The target is an esterase from Weeksellaceae, and the binder is a 64-residue minibinder.

Target sequence: MNTNNRQIVYIHGLNSSANSTKFKTILKKYPSAICIEWKTEENIATILFEAYEHLKGLVNDLTIIGSSTGGNFGWQLQQKLKENGKSSELILLNPLVDVSMKVENNFPENLSQYLVDMNRFENTTVFLSVHDEVLDFEKLKTFFEIQQNIFPQQIEIIEIDDNHRIRNFESLLTLI

Starting binder sequence: MPSEVWAEAVALLERLRAELGPPDSVVRSFRRALVQIGPGNDPETLAKVERAIRRAREEYRRQR

In silico complex, binder last:
Amino acid sequence: MNTNNRQIVYIHGLNSSANSTKFKTILKKYPSAICIEWKTEENIATILFEAYEHLKGLVNDLTIIGSSTGGNFGWQLQQKLKENGKSSELILLNPLVDVSMKVENNFPENLSQYLVDMNRFENTTVFLSVHDEVLDFEKLKTFFEIQQNIFPQQIEIIEIDDNHRIRNFESLLTLI
Amino acid sequence: MPSEVWAEAVALLERLRAELGPPDSVVRSFRRALVQIGPGNDPETLAKVERAIRRAREEYRRQR
């Protein structure tokens, strides 16, 4: 019912696209959801700026869902919107929180130039998979616990019994 | 197969989120409780969901 006033924006992770299982699941519940598609060879700063330009004027309640690398870009998008007076909810799924975190041996060299160190959080819920096989769960947990101690009313940390891709995402989405 | 009490909890969460906004502590606390409990039909799970609903409604009343 009230989900009709909510604009969902999904940002996928490395080696993913708008055809991702997560985004298809989101579309079933939120038919107006959009996906910010990016490729490692593209100018991701331009992609994020164009997304910001589209979203800054919307009257809808805005929820940004970022997965893995897309979490880093989602945080950047939220920061830019905030700087221009547009509030948003940020949902992070096993996010890449700084440039130094390894994702894989063949991490695309140009991608690092578009990543930032996330360090201030607002209106953020983070889901961390205990069995994450790609990003170190304990490092992410420690990072967000430190941030939550600094911003206790801005961050909710939820540990889930899942892997990096979150196999039980459809059930989780009923609560997002 | 989610229970009727679980469906009630999800509906309440959606209404509270729409009314109070995503940063509200009642919304965040209720969501966290429901993720931790999960949908289930065993009596213990149903009781946990009912307690979470009551707590969310009580917290909402206190903030008005």

Everything below about structure or binding comes from computation; none of it has been measured.

### Variant 1: L13A + R15I

Both mutations are on the binder's first helix. In the parent sequence, Leu13 rests against the target's Leu175, while Arg15 has no steady contact with the target. The double variant is predicted to diminish binding severely, so the parent sequence stays. The model gives no dependable pose to read contacts from. Alanine's smaller side chain probably leaves Leu175 poorly covered, but the two mutations can't be separated here.

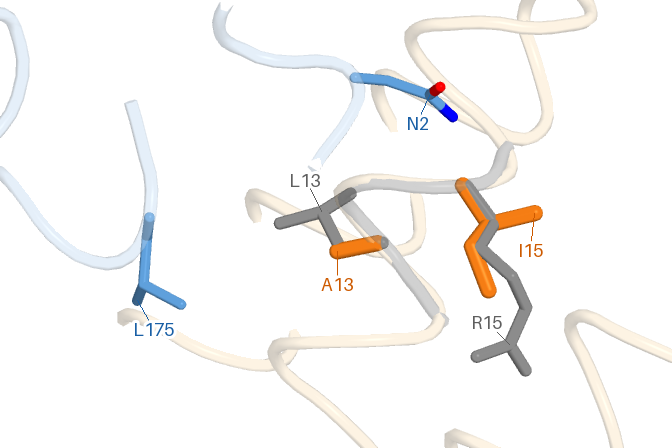
L13A + R15I laid onto the parent's pose, with the old side chains gray, the new ones orange, and the target's Asn2 and Leu175 blue. These views use one predicted model apiece and draw its polar contacts as dashes; the text goes by what most predictions agree on, which may be fewer bonds.

### Variant 2: L34I

Leu34 is on the binder's second helix and also packs against the target's Leu175. Isoleucine is the same size and just as greasy, only branched differently. Predicted binding is weaker, and the parent sequence is kept. Ile34 still touches Leu175, and the binder's Arg28 even picks up a hydrogen bond to the target's Asn123 and packing against Gln154. The contacts therefore don't explain the loss.

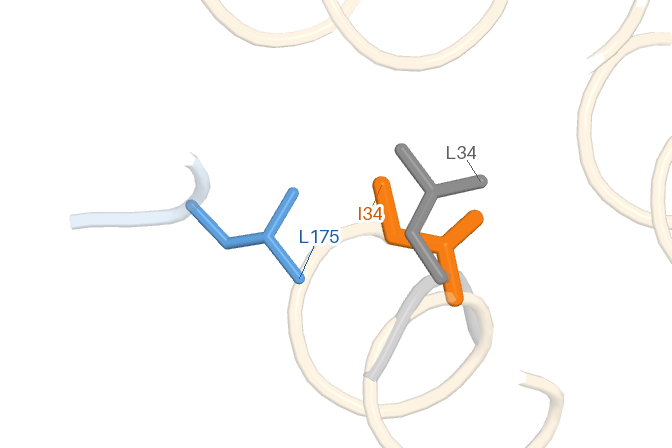
L34I beside the target's Leu175.

### Variant 3: L34F

This is the same position, where Leu34 meets the target's Leu175, but now with a bulky aromatic ring. Computed binding goes down by a wide margin, and Leu34 remains. No trustworthy pose comes out, so there are no new contacts to compare. The likely reason is size: phenylalanine may be too large for the space leucine fills.

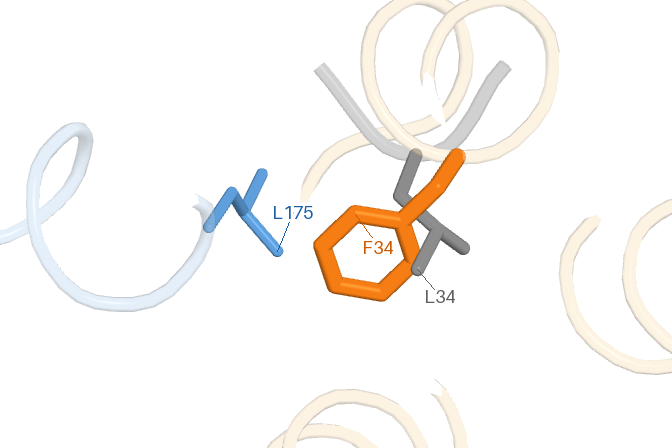
L34F laid onto the parent's pose, near the target's Leu175.

### Variant 4: R28F + R64Q

Arg28, on the second helix, lies against the target's Glu156. Arg64, at the very end of the chain, has no steady contact. Together the mutations are expected to enhance affinity, and both are carried into the new parent sequence. Phe28 packs against the target's Gln154 as well as Glu156, and the backbone of the binder's Pro22 gains a hydrogen bond to Asn123. The broad aromatic ring probably covers more surface here than arginine did. Gln64 still touches nothing steadily, though its share in the result isn't isolated.

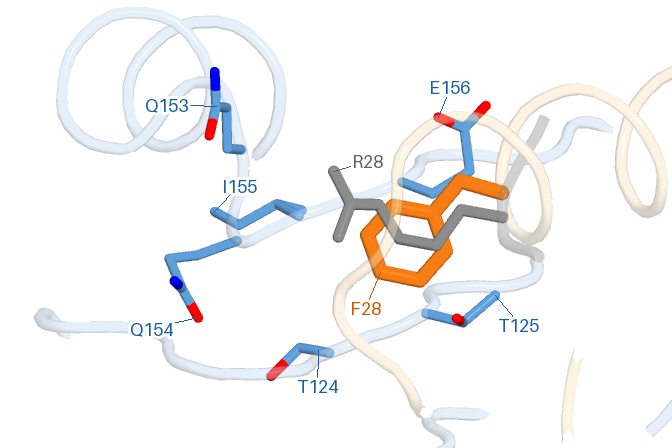
R28F with the target's Thr124, Thr125, Gln153, Gln154, Ile155 and Glu156.

### Variant 5: R17K + R31Y

These mutations hit two arginines. Arg17 on the first helix forms a salt bridge with the target's Glu89, hydrogen-bonds to Thr63 and packs on Arg6 despite the like charge. Arg31 on the second helix also pairs with Glu89, hydrogen-bonds to Thr125 and to the backbone of Leu175, and packs on Ile158 and Leu175. The pair is predicted to be highly damaging, so both arginines stay. The modelled pose is too uncertain to interpret. Tyrosine can't replace Arg31's positive charge beside Glu89, which may be part of the problem; the effect of R17K can't be told apart.

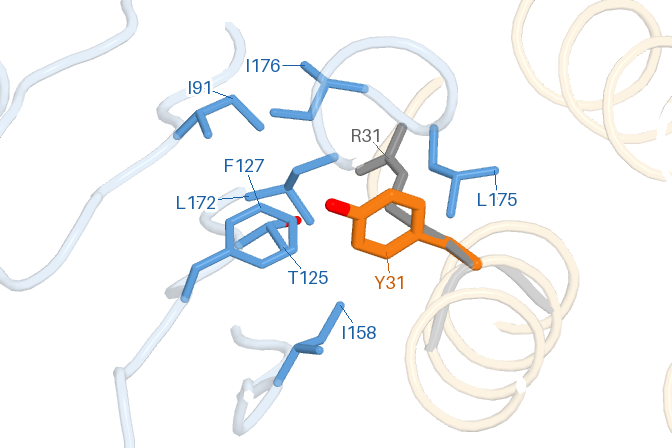
R31Y laid onto the parent's pose, near the target's Ile91, Thr125, Phe127, Ile158, Leu172, Leu175 and Ile176.

### Variant 6: L13I + P39S

Leu13 packs on the target's Leu175 from the first helix. Pro39, in a binder loop, only grazes the target's Ser171. Affinity is expected to fall steeply with this pair, and the parent sequence is unchanged. Again there is no reliable pose. Isoleucine's different branching may suit the Leu13 site poorly, but P39S could contribute too.

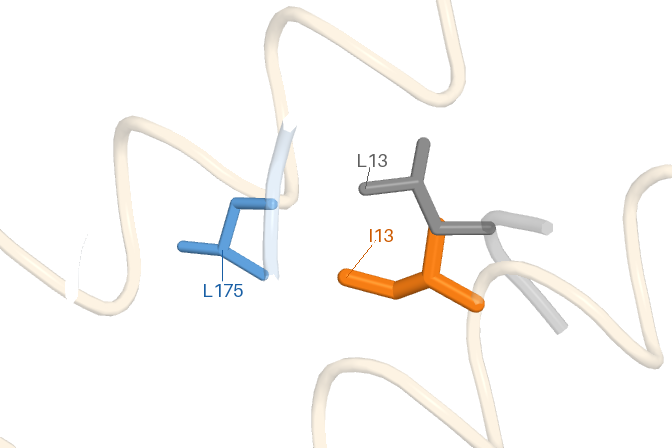
L13I laid onto the parent's pose, near the target's Leu175.

### Variant 7: Q36Y

Gln36 is on the second helix and makes no steady contact with the target. The mutation swaps a polar side chain for a larger aromatic one. It is predicted to diminish binding greatly, so Gln36 stays. The model can't place this variant with confidence, and since the original residue touched nothing steadily, the contacts offer no explanation.

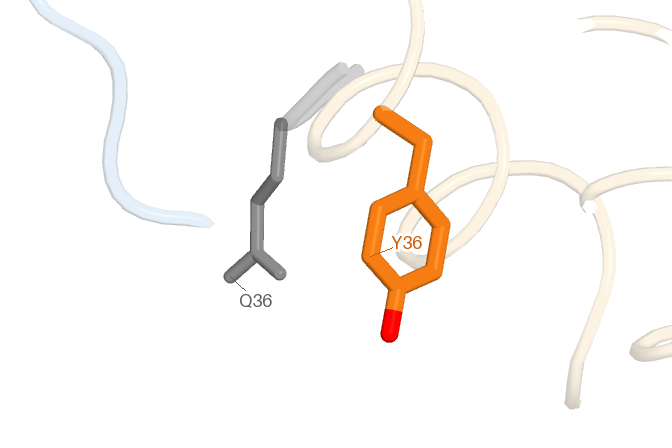
Q36Y laid onto the parent's pose, where no target residue is close enough to be drawn.

### Variant 8: E14Q + R32Y

Glu14, on the first helix, forms a salt bridge with the target's Lys29. Arg32, on the second, forms one with Glu156 and packs on Glu156 and Ile158. Computed binding drops heavily, and neither mutation is kept. No firm pose emerges. Both mutations remove a charge that had an opposite partner on the target, which plausibly hurts, though the variant can't say which loss matters more.

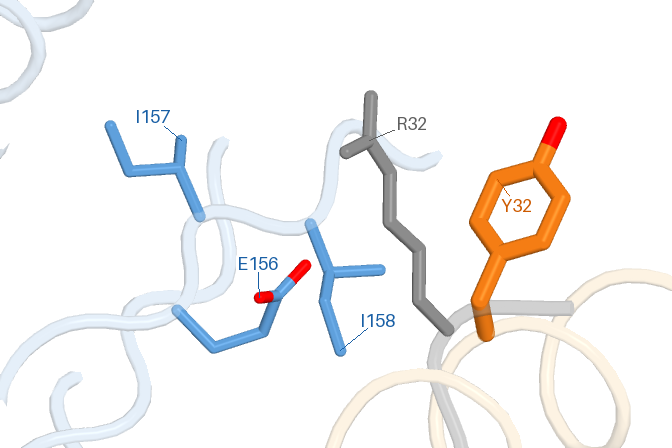
R32Y laid onto the parent's pose, near the target's Glu156, Ile157 and Ile158.

### Variant 9: R32H + L34T

Both positions are on the second helix: Arg32 with its salt bridge to the target's Glu156 and packing on Ile158, and Leu34 against Leu175. The combination is predicted to be strongly damaging, and the parent sequence holds. Its pose is not dependable. Histidine is a less certain positive charge than arginine, and threonine is smaller and more polar than leucine, so either change could weaken its contact.

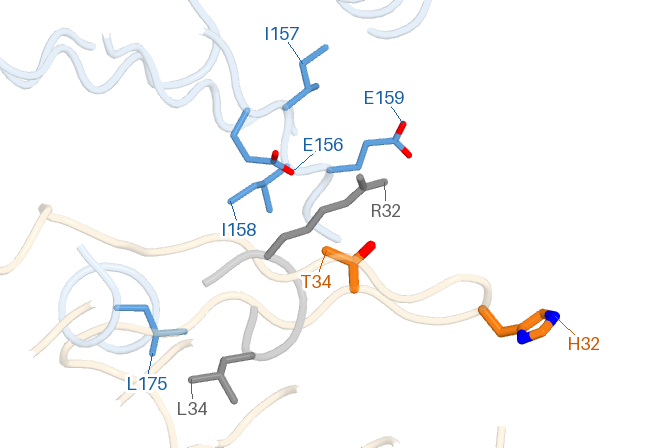
R32H + L34T laid onto the parent's pose, near the target's Glu156, Ile157, Ile158, Glu159 and Leu175.

### Variant 10: V10F + F28R

Val10, on the first helix, makes only marginal contact with the target's Thr174 and Leu175. Phe28 packs on Gln154 and Glu156, and here it reverts to arginine. Predicted binding is much weaker, so Val10 and Phe28 both stay. The model finds no convincing pose. Losing the aromatic surface at 28 may matter, as may the extra bulk at 10; the pairing leaves that open.

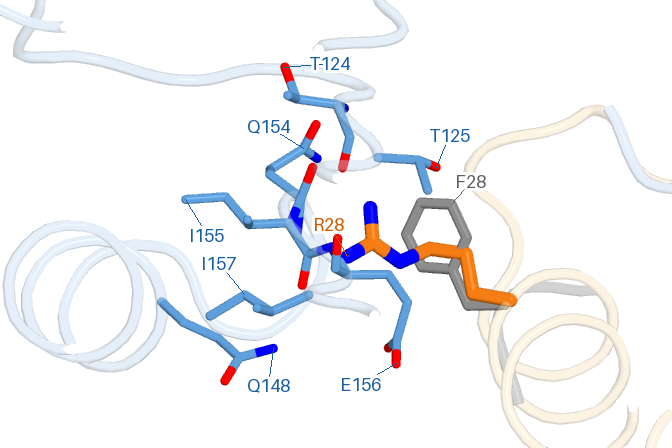
F28R laid onto the parent's pose, near the target's Thr124, Thr125, Gln148, Gln154, Ile155, Glu156 and Ile157.

### Variant 11: V10Y + L34I

Val10 sits at the edge of the target's Thr174 and Leu175, and Leu34 packs on Leu175. This pair is expected to reduce affinity drastically, and the parent sequence is retained. There is no pose worth reading. L34I alone cost less in the earlier parent sequence, so the larger tyrosine at 10 may add to the harm, although the background has changed since then.

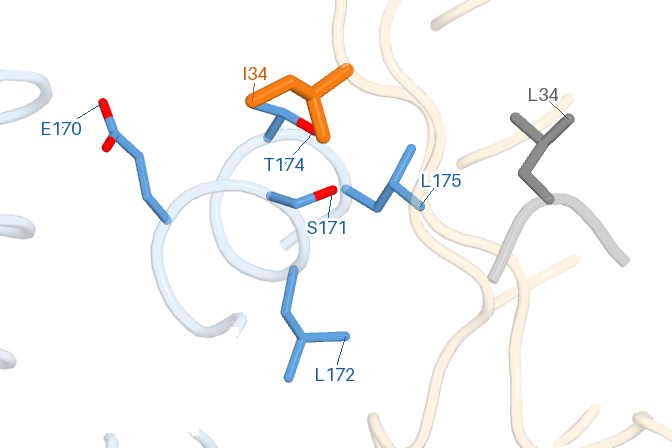
L34I laid onto the parent's pose, near the target's Glu170, Ser171, Leu172, Thr174 and Leu175.

### Variant 12: R32K + Q63R

Arg32 pairs with the target's Glu156 and packs on Glu156 and Ile158. Gln63, on the binder's third helix, has no steady contact. The variant is predicted to boost binding, and both mutations join the parent sequence. Lys32 keeps the salt bridge and the packing, and its side chain adds a hydrogen bond to the backbone of Ile157. Keeping the positive charge beside Glu156 probably helps. Arg63 still makes no steady contact, and its contribution is unknown.

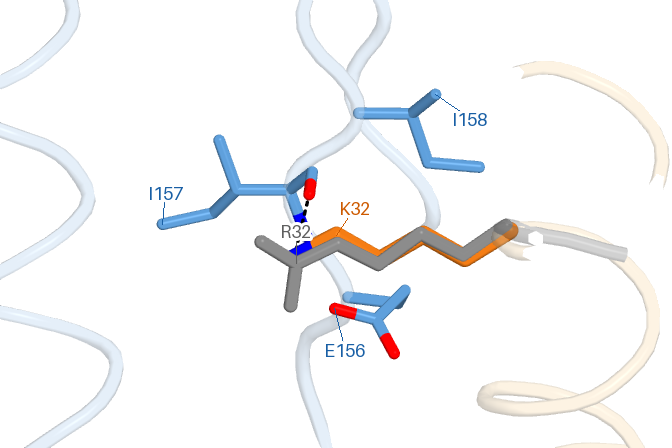
R32K with the target's Glu156, Ile157 and Ile158.

### Variant 13: P22D

Pro22 is in the loop between the first two helices. It packs on the target's Glu89, and its backbone hydrogen-bonds to Asn123. With aspartate in its place, computed binding goes down dramatically, so Pro22 stays. The pose is unreliable. The likely reason is charge: aspartate puts a negative group next to the negative Glu89.

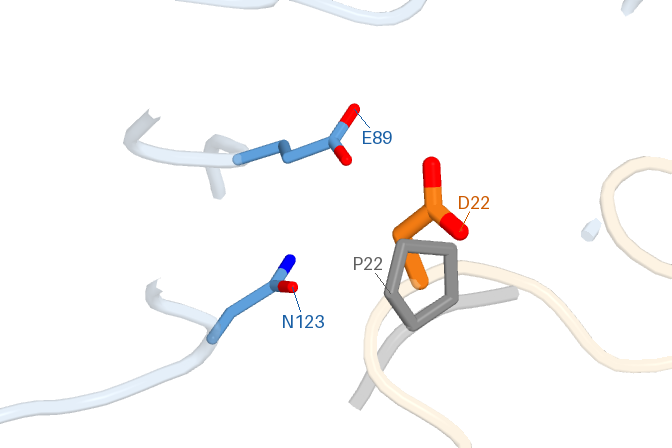
P22D laid onto the parent's pose, near the target's Glu89 and Asn123.

### Variant 14: P23A

Pro23, the next loop residue, packs on the target's Asn123 and Gln154. Alanine is smaller but still nonpolar. The mutation is predicted to be advantageous, and Ala23 enters the parent sequence. Ala23 keeps only the Asn123 contact, and Pro22's backbone loses its hydrogen bond to Asn123, while Phe28 gains packing on Thr124. The smaller side chain may let Phe28 settle better, but the mixed contacts don't settle the question.

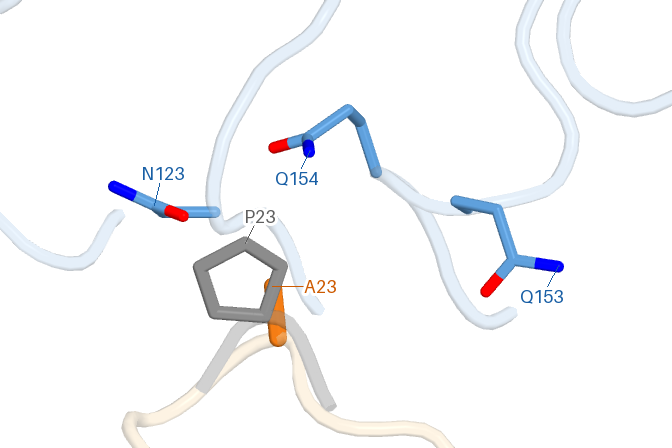
P23A with the target's Asn123, Gln153 and Gln154.

### Variant 15: V10Y + L13I

Both positions are on the first helix: Val10 barely reaches the target's Thr174 and Leu175, and Leu13 packs on Leu175. Predicted binding is far weaker with the two mutations, which are dropped. No steady pose results. Added bulk at 10 and altered branching at 13 both fall near Leu175, and either could disturb the packing there.

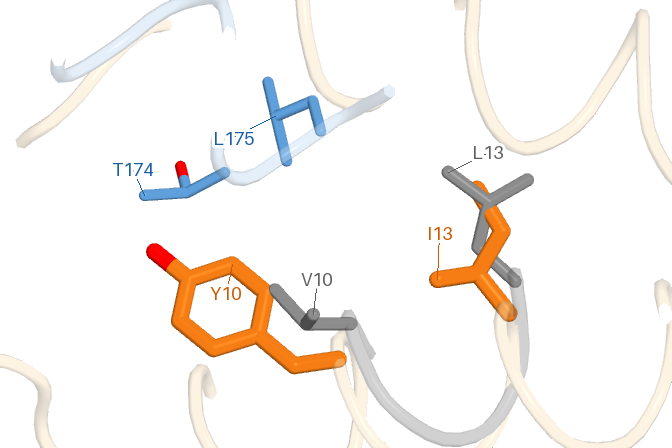
V10Y + L13I near the target's Thr174 and Leu175.

### Variant 16: R31V + L34I

Arg31 holds a salt bridge with the target's Glu89, hydrogen bonds to Thr125 and the backbone of Leu175, and packing on Ile158. Leu34 packs on Leu175. The pair is predicted to reduce affinity very strongly, and the parent sequence stands. The model commits to no clear pose. Valine can neither pair with Glu89 nor form side-chain hydrogen bonds, which probably accounts for some of the loss.

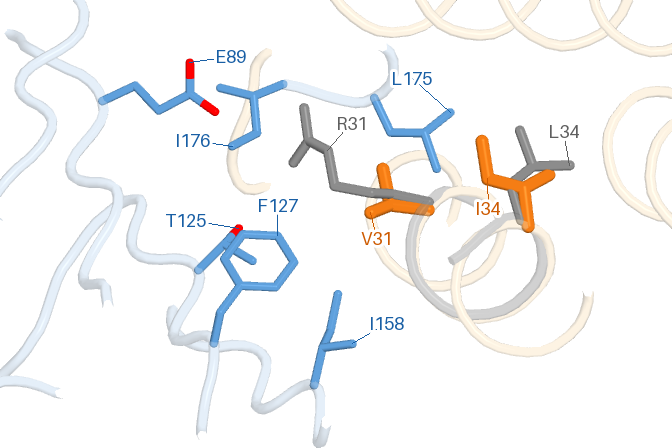
R31V + L34I laid onto the parent's pose, near the target's Glu89, Thr125, Phe127, Ile158, Leu175 and Ile176.

### Variant 17: L13I

Here the Leu13 mutation appears alone, against the same Leu175 on the target. It is predicted to be badly damaging by itself, so leucine is kept. Ile13 now only brushes Leu175. Elsewhere, Arg17 loses a salt bridge with Asp61, Pro22 its packing on Asn123, and Phe28 its packing on Thr124. Since size and greasiness are matched, the branching of the side chain is the likely culprit.

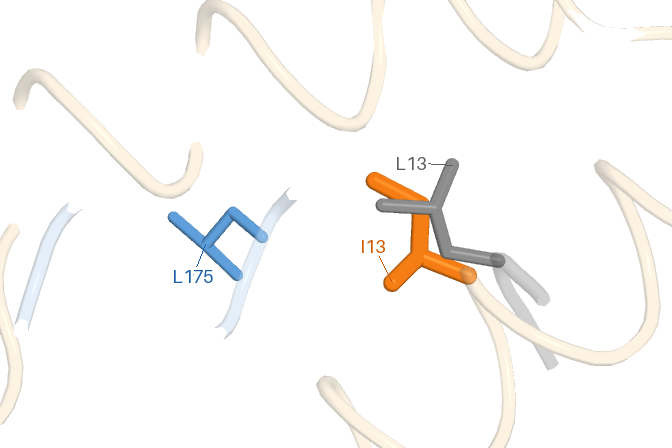
L13I near the target's Leu175.

### Variant 18: R17Q + F28M

Arg17 forms salt bridges with the target's Asp61 and Glu89, hydrogen-bonds to Thr63 and packs on Arg6. Phe28 packs on Thr124, Gln154, Ile155 and Glu156. Changing both is expected to weaken affinity profoundly, and the parent sequence remains. Gln17 keeps just a hydrogen bond to the backbone of Ile176, and Met28 touches only Glu156. Pro22 and Ala23 pick up packing on Arg6 and Glu89 respectively, but Pro22 loses Asn123 and Arg31 loses Ile158. Losing Arg17's charge and Phe28's ring both look costly, in proportions the pair can't reveal.

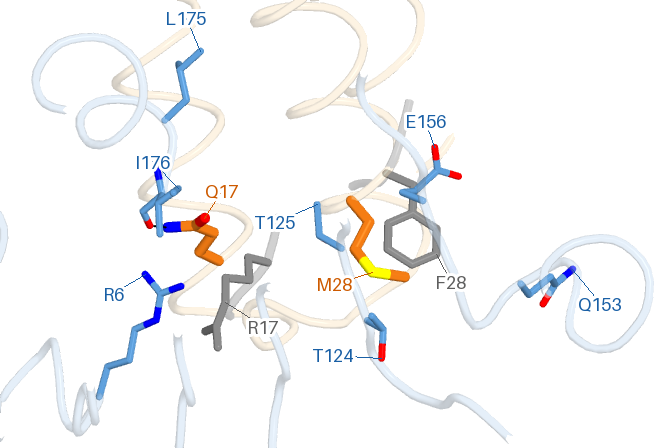
R17Q + F28M with the target's Arg6, Thr124, Thr125, Gln153, Glu156, Leu175 and Ile176.

### The final sequence

The best design is the parent sequence after variant 14, carrying P23A, R28F, R32K, Q63R and R64Q. Its predicted binding is far stronger than that of the starting binder.

Final binder sequence: MPSEVWAEAVALLERLRAELGPADSVVFSFRKALVQIGPGNDPETLAKVERAIRRAREEYRRRQ

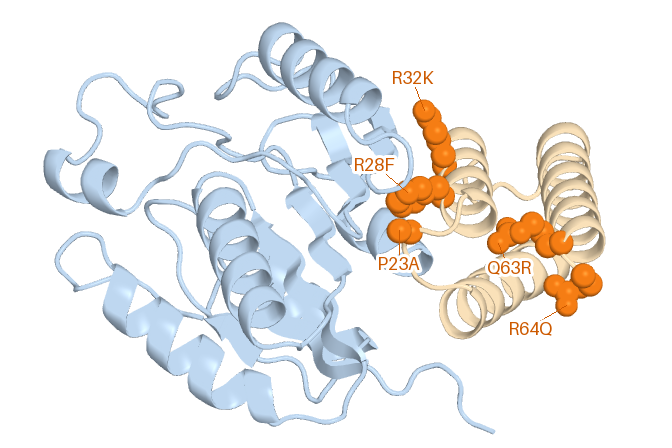
The whole final complex, with the target pale blue, the binder pale orange, and the side chains that differ from the start shown as orange spheres.

### What this target wants from a binder

The predictions favor a greasy patch over the target's Leu175, built from Trp6, Leu13, Leu34 and Val35. Leucine is the best choice tried at 13 and 34: isoleucine alone is predicted to hurt at both, and phenylalanine alone at 34. Trp6 and Val35 were never varied. Bulky aromatics at Val10 always came with a second mutation, so avoiding them is only a cautious suggestion.

Next to that patch, they favor positive charge facing the target's acids: Arg17 toward Asp61 and Glu89, Arg31 toward Glu89, and Lys32 toward Glu156. Uncharged replacements at these positions always did badly, but never alone. Even R17K failed in company with R31Y, so charge may not be all that position 17 needs.

At 28, a broad aromatic is favored over arginine or methionine, though each comparison included another mutation. In the loop, keep Pro22 away from negative charge, and prefer small Ala23. Finally, a position without contacts isn't automatically free to change: Q36Y alone is predicted to be very harmful, for reasons the contacts don't show.